The target is the CARDB domain-containing protein from Marininema.

Target sequence: MAFYDTGPIQNVNTDGSLIATSLLVRVENTGSGYPNAHVQVYRIPGGNSGGFSQQIIFAENVFSLQPSGNKSVFTLPLSLNPSMPIFGVRVTTSPDPGAGEDVVATVFTKDSMGNVVASQRALPGE

Starting binder sequence: DSYFNFNLGGYDADRKHGIYVRSPAELDRVVDFLLDRIRDRELRRALREIKKNVDDPASQKKFKGLSRRLLEALR

Here is the predicted structure of the unmutated complex.
């Protein structure tokens, strides 16, 4: 079992406007196995206020990926909104034993003008 | 060669919440994945019954009916 997490991502400017208005999560199997994945997009309301906060699941999907090539990529597009001043993406995978652990989780964000704001991998947990 | 796709709906019904399996082989693998993570005894019993007959349309329909509960149990 493998865990990937972007960690919390700041998504509001100081004036309260959103930095990014859309989010794309891409989970790809680059190996020869049949991994399963659980994707969770979480939000942290009030994350700029300091003190304790909580993660609230905004979206989640479970799916299986085929070996690299056909049907080896899952894509989750979401709109971001002001209830998500901080958000993050967590991916849990169940790599097929003996097939290698070649799942890549990437997060893309765009602003309201369609400019790519960020492209980052959800890093594996240690 | 049955194919099915489960989506529980939500704020954006197409993609916010769902379990996506496209064949009985994918269902079998996803059931194992869920059994490894879910502790609720009733859900685990249902998953084991589904796994015995992943090719059976009745088992596939039962899995679809459990989709919301399965996702909630993963949280």

All structures and binding outcomes described here were computed from predicted interfaces; none has been measured in the laboratory.

The first round made one replacement in the starting design, which served as the first current lead: R to G at position 15, in the loop just before the binder's second strand. The change is predicted to be strongly deleterious, and the lead stayed as it was. In the lead, the backbone of R15 hydrogen-bonded to the target's N61. With G15, the model could no longer place the binder on the target with any confidence, so there were no new contacts to compare. Glycine also has a backbone, so the lost hydrogen bond does not by itself explain the result. One possible reason is glycine's flexibility, which may have loosened a loop that needs to hold its shape.

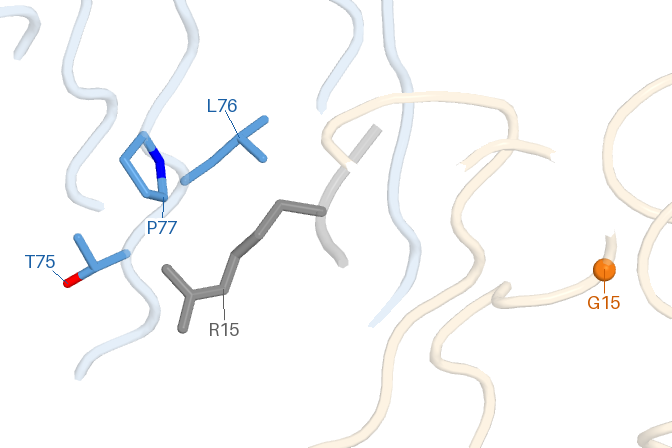
R to G at position 15, with the old side chain in gray, the new residue in orange and the target's T75, L76 and P77 in blue, laid onto the earlier design's pose. Each close-up shows one of several predicted models, with close polar atoms joined by dashes; the discussion ignores those that don't recur across predictions.

The second round paired Y to L at position 20, in strand 2, with V to E at position 30, in helix 1. The calculation strongly disfavored the pair, and neither replacement was kept. In the lead, Y20 packed against the target's N61 and F74 while its backbone paired with V62. V30 sat only lightly against N36, V62, F63 and S64. No reliable arrangement was predicted for the variant. The pair removed an aromatic ring and put a negative charge near the nonpolar V62 and F63, and either change could plausibly do harm. Because they were made together, the round cannot say which mattered more.

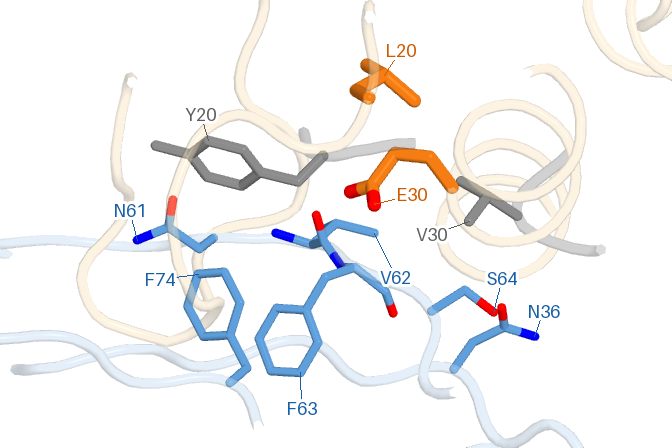
Y to L at position 20 and V to E at position 30, laid onto the earlier design's pose, with the target's N36, N61, V62, F63, S64 and F74.

The third round combined R to N at position 15 with I to S at position 19, in strand 2. Computed binding went down sharply, and the lead was unchanged. Before the edits, the backbone of R15 bonded to the target's N61 and the side chain of I19 packed on V62. Afterward the binder had no dependable predicted placement. Serine is smaller and more polar than isoleucine, so it was probably a poorer partner for V62, but the simultaneous change at position 15 leaves the blame undivided.

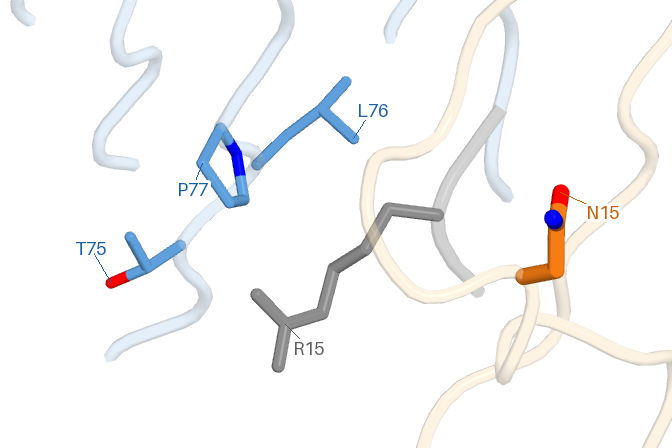
R to N at position 15, laid onto the earlier design's pose, with the target's T75, L76 and P77.

The fourth round made two replacements in strand 2: G to N at position 18 and Y to W at position 20. Together they are predicted to be beneficial, by a plain margin, and both were carried into the current lead. N18 kept the backbone pairing that G18 had made with the target's E60 and V62, but lost a backbone hydrogen bond to N61. W20 kept its backbone pairing with V62 and its packing on N61 and F74, while adding contact with F63 and a side-chain hydrogen bond to N61. The larger aromatic surface probably suited this partly greasy, partly polar patch, though this round alone could not separate the tryptophan's effect from the asparagine's.

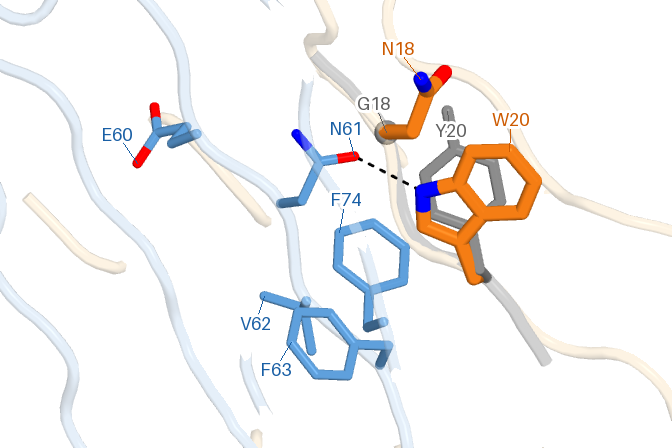
G to N at position 18 and Y to W at position 20, with the target's E60, N61, V62, F63 and F74.

The fifth round replaced H with D at position 17, between the loop and the heart of strand 2. The variant is much less likely to bind, by the model, and the lead kept its histidine. The side chain of H17 had hydrogen-bonded to the backbone of the target's F58 and packed on A59. With D17, the predicted complex lost any trustworthy arrangement. A likely reason is charge: aspartate brings a negative group close to the target's E60, which is also negative.

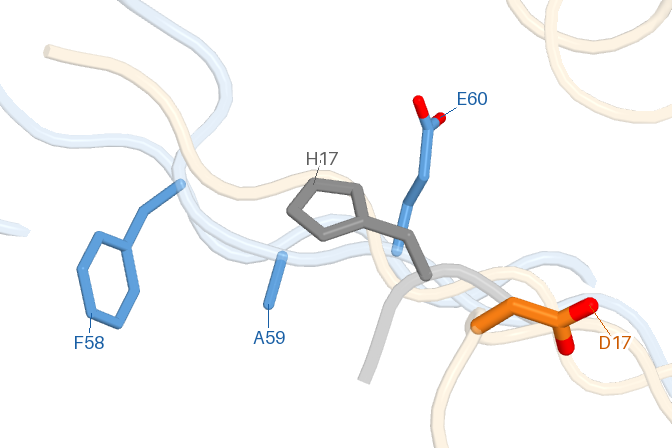
H to D at position 17, laid onto the earlier design's pose, with the target's F58, A59 and E60.

The sixth round changed R to L at position 37, on helix 1. The modelled interaction got plainly stronger, and L37 joined N18 and W20 in the current lead. R37 had made only glancing contact with the target's M1, T92, T93 and S94, whereas L37 packed squarely on M1. Leucine is nonpolar, as methionine is, which probably made it the better neighbor. There were shifts elsewhere too: the side chain of H17 now hydrogen-bonded to E60 instead of the backbone of F58, and W20 no longer packed on N61, though it kept its hydrogen bond there.

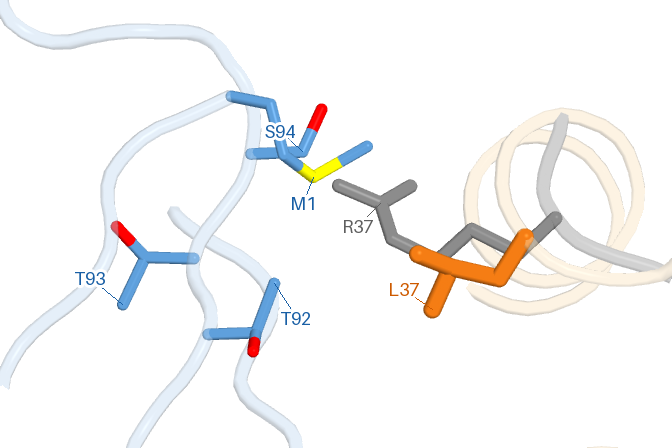
R to L at position 37, with the target's M1, T92, T93 and S94.

The seventh round put W back to Y at position 20, leaving N18 and L37 in place. This replacement is predicted to be deleterious, by a plain margin, so tryptophan stayed. Y20 still paired through its backbone with the target's V62 and packed on F74, and it regained packing on N61. It lost the side-chain hydrogen bond to N61 and the contact with F63, and the hydrogen bond from H17 to E60 disappeared as well. Because only position 20 changed, this round isolates the value of the tryptophan in this setting: its larger ring system probably covers the patch better.

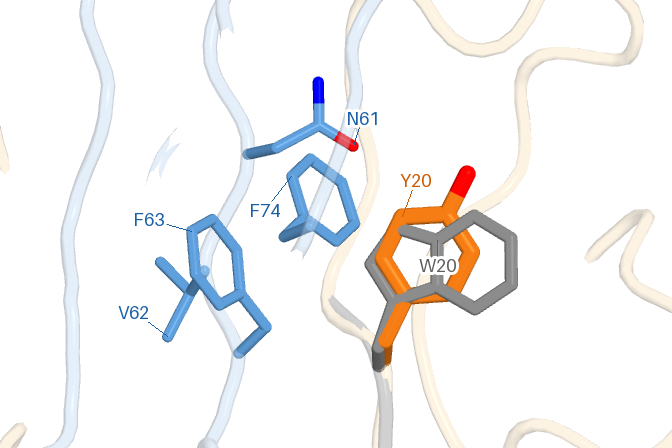
W to Y at position 20, with the target's N61, V62, F63 and F74.

The eighth round tried V to I at position 30, on helix 1. The calculation rated it neutral, about level with the lead, and valine was retained. V30 had only brushed the target's N36, V62 and S64, while I30 packed on V62, F63 and S64. The binder's R75 also came to pack on I57. These extra contacts brought no predicted gain, and nothing in them explains why. The round is a useful reminder that more contact does not always mean stronger computed binding.

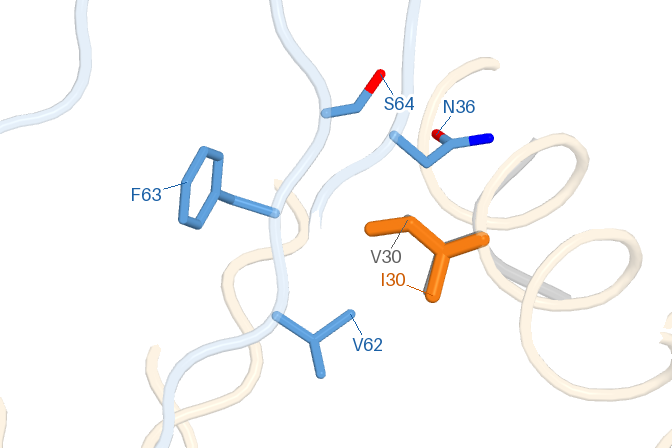
V to I at position 30, with the target's N36, V62, F63 and S64.

The ninth round replaced two arginines with leucine: R to L at position 22, in the loop after strand 2, and R to L at position 29, on helix 1. The pair is strongly disfavored by the calculation, and both arginines remained. In the lead, R22 lay near the target's K71, a positive charge beside another. R29 packed on Y34, hydrogen-bonded to S64 through its side chain and to N36 through its backbone. The variant had no convincing predicted placement. Leucine cannot replace the side-chain hydrogen bond to S64, which may be part of the cost, but the two changes were never tested apart.

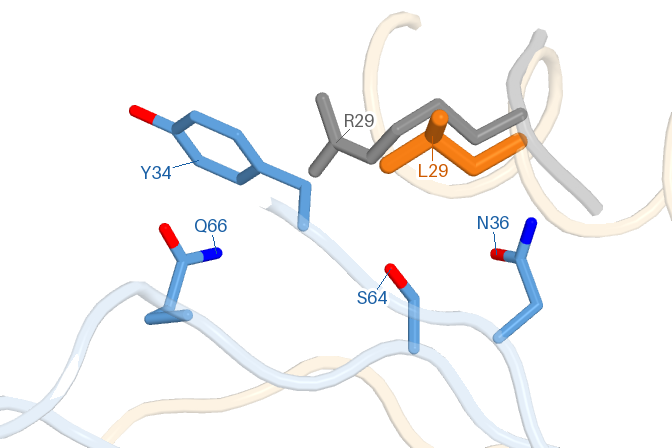
R to L at position 29, laid onto the earlier design's pose, with the target's Y34, N36, S64 and Q66.

The tenth round returned to H to D at position 17, this time in the lead carrying N18, W20 and L37. Computed binding fell steeply, and histidine stayed. Here the side chain of H17 hydrogen-bonded directly to the target's E60. D17 left the model without a reliable complex. Aspartate would set one negative charge against another, so repulsion is again the likely reason.

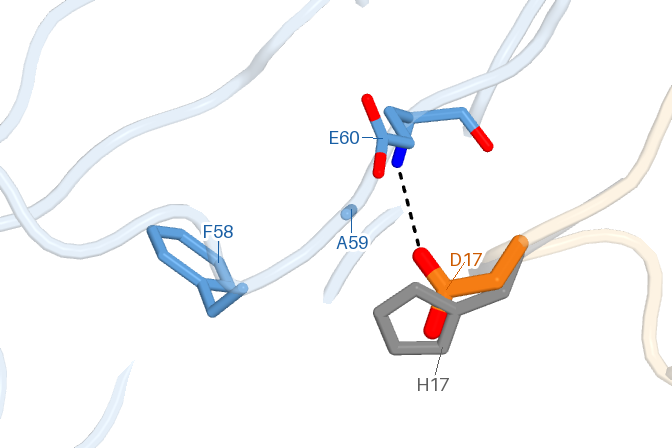
H to D at position 17 in the later lead, with the target's F58, A59 and E60.

The eleventh round joined H to P at position 17 with F to M at position 33, on helix 1. The variant is far less likely to bind, by the model, and neither replacement was adopted. H17 had bonded to the target's E60, and F33 had packed on a broad set of residues: M1, N36, A37, H38, V62, T93 and S94. No dependable arrangement survived the two edits. Proline cannot reproduce histidine's side-chain hydrogen bond, and methionine lacks phenylalanine's aromatic ring, but their separate contributions remain unknown.

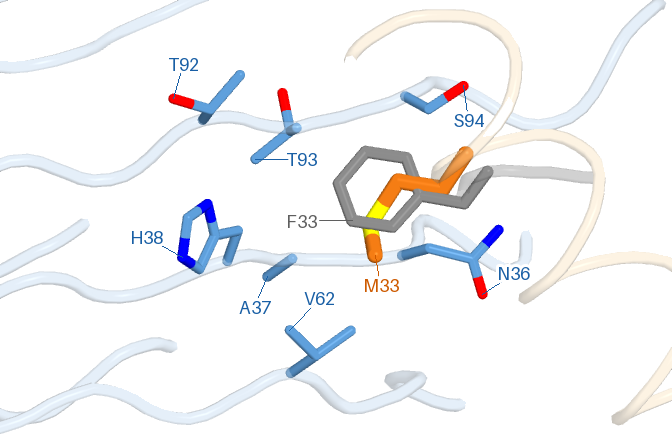
F to M at position 33, with the target's N36, A37, H38, V62, T92, T93 and S94.

The twelfth round paired L to K at position 8, in a loop near the start of the chain, with F to Y at position 33. It is predicted to be strongly deleterious, so L8 and F33 were kept. Position 8 had no lasting contact with the target before or after. Y33 still packed on M1, N36, A37, H38, V62 and S94, lost T93, and gained a side-chain hydrogen bond to the backbone of T92. Elsewhere, W20 regained packing on N61, while H17 lost its hydrogen bond to E60. These modest changes do not account for so large a drop, and the paired edits leave its source open.

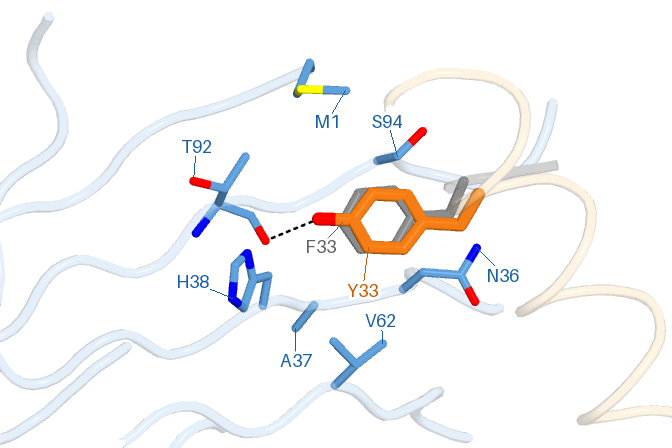
F to Y at position 33, with the target's M1, N36, A37, H38, V62, T92 and S94.

The thirteenth round combined K to P at position 16, in the loop leading into strand 2, with E to M at position 26, on helix 1. The modelled interaction became much weaker, and the lead did not change. K16 had packed on the target's F58 and A59 while its backbone paired with E60; E26 had packed on S64. Both edits together left no credible predicted complex. Proline is poorly suited to backbone pairing, which may have cost the link to E60, though the role of methionine cannot be ruled out.

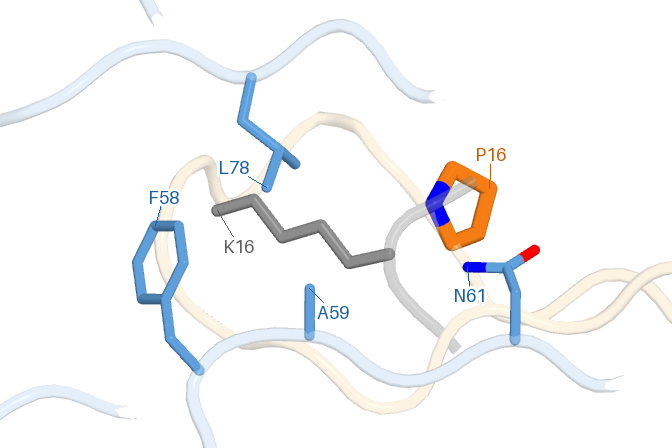
K to P at position 16, laid onto the earlier design's pose, with the target's F58, A59, N61 and L78.

The fourteenth round tested L to W at position 37, on helix 1. The calculation disfavored it by a large margin, and leucine stayed. W37 still packed on the target's M1 and added T92. W20 also gained packing on N61, and R75 gained packing on I57. Judged by contacts alone, the variant looked richer, so they do not explain its fall. Tryptophan's much greater bulk may simply be a poor fit at this site.

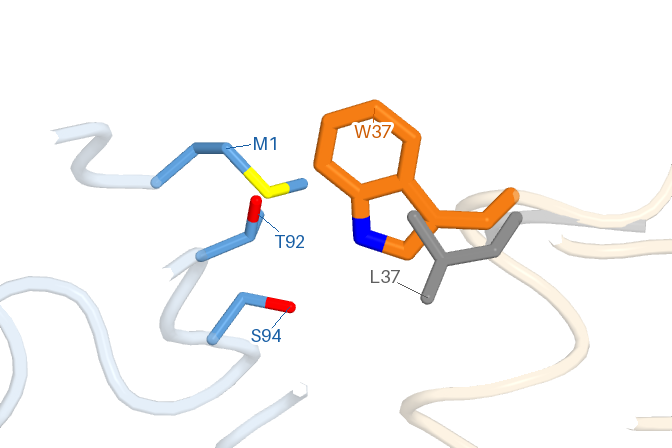
L to W at position 37, with the target's M1, T92 and S94.

The fifteenth round brought together L to F at position 8 and K to E at position 16. Computed binding went down, plainly but less severely than in the previous round, and both original residues were kept. Position 8 again made no lasting contact. E16 kept its backbone pairing with the target's E60, but gave up packing on F58 and A59 for packing on L78. H17 gained a hydrogen bond to the backbone of F58, and W20 packed on N61. Glutamate's negative charge near E60 is a plausible drawback, although the phenylalanine came with it.

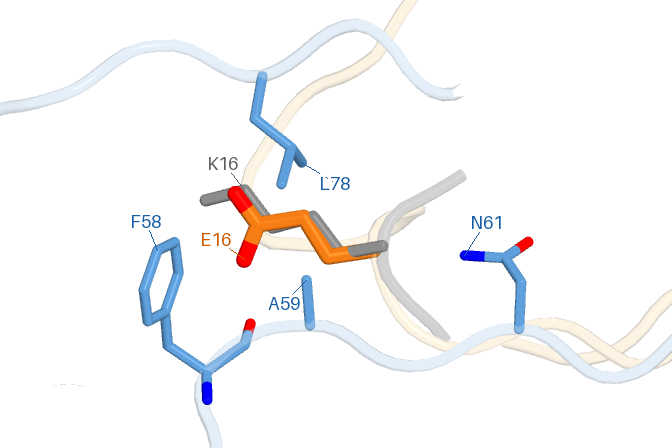
K to E at position 16, with the target's F58, A59, N61 and L78.

The sixteenth round made L to I at position 37 and L to A at position 71, on helix 3. The pair is predicted to be strongly deleterious, and the lead kept both leucines. L37 had packed on the target's M1, whereas I37 only grazed M1 and H38. L71 had packed on E60, whereas A71 scarcely reached it. The hydrogen bond from H17 to E60 was lost too. Alanine's smaller side chain probably gave up useful contact, but the data do not divide the loss between the two positions.

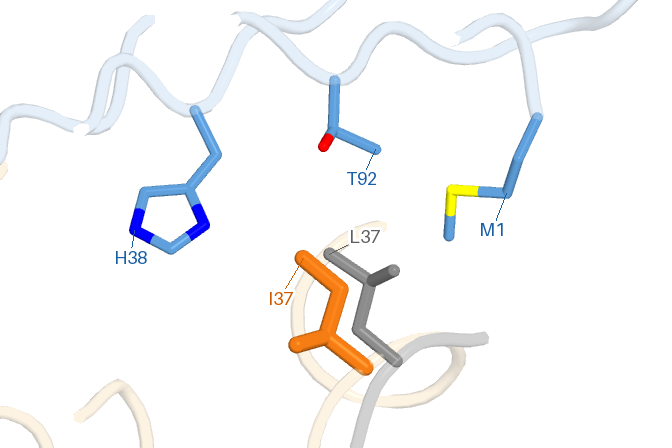
L to I at position 37, with the target's M1, H38 and T92.

The best design overall was therefore the lead established in the sixth round, which differs from the start by G to N at position 18, Y to W at position 20 and R to L at position 37. It is predicted to bind far better than the starting design.

Best design sequence: DSYFNFNLGGYDADRKHNIWVRSPAELDRVVDFLLDLIRDRELRRALREIKKNVDDPASQKKFKGLSRRLLEALR

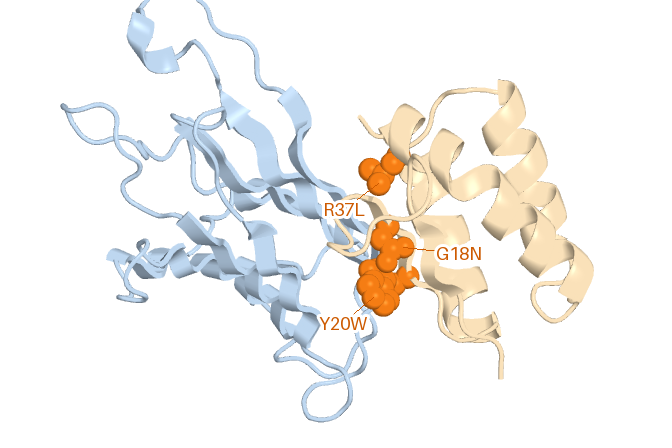
The whole complex, with the target in pale blue, the binder in pale orange, and the side chains that differ from the start shown as orange spheres at positions 18, 20 and 37.

What the predictions favor for this target is a binder strand that pairs with the target's E60 to V62 stretch, backed by a helix with well-chosen nonpolar contacts. Position 20 calls for a large aromatic side chain. Tryptophan, which reaches N61, F63 and F74, has the clearest support, since the return to tyrosine was tested alone. Asparagine is acceptable at position 18, but its own contribution was never isolated. Position 17 favors histidine, which can hydrogen-bond near or at E60; aspartate fared badly there in two different leads.

On helix 1, position 37 favors leucine against M1. Arginine did less well and tryptophan much worse, while isoleucine was tried only alongside another change. Phenylalanine is the safest choice at position 33, where it meets many target residues, although both alternatives came with a second edit. Position 30 tolerates valine or isoleucine equally. Keeping R15, K16, I19, R29 and L71 is also prudent, with only R15 supported by a replacement made alone. The main things to avoid are added negative charge near E60, excess bulk against M1, and the assumption that a longer list of contacts means better binding.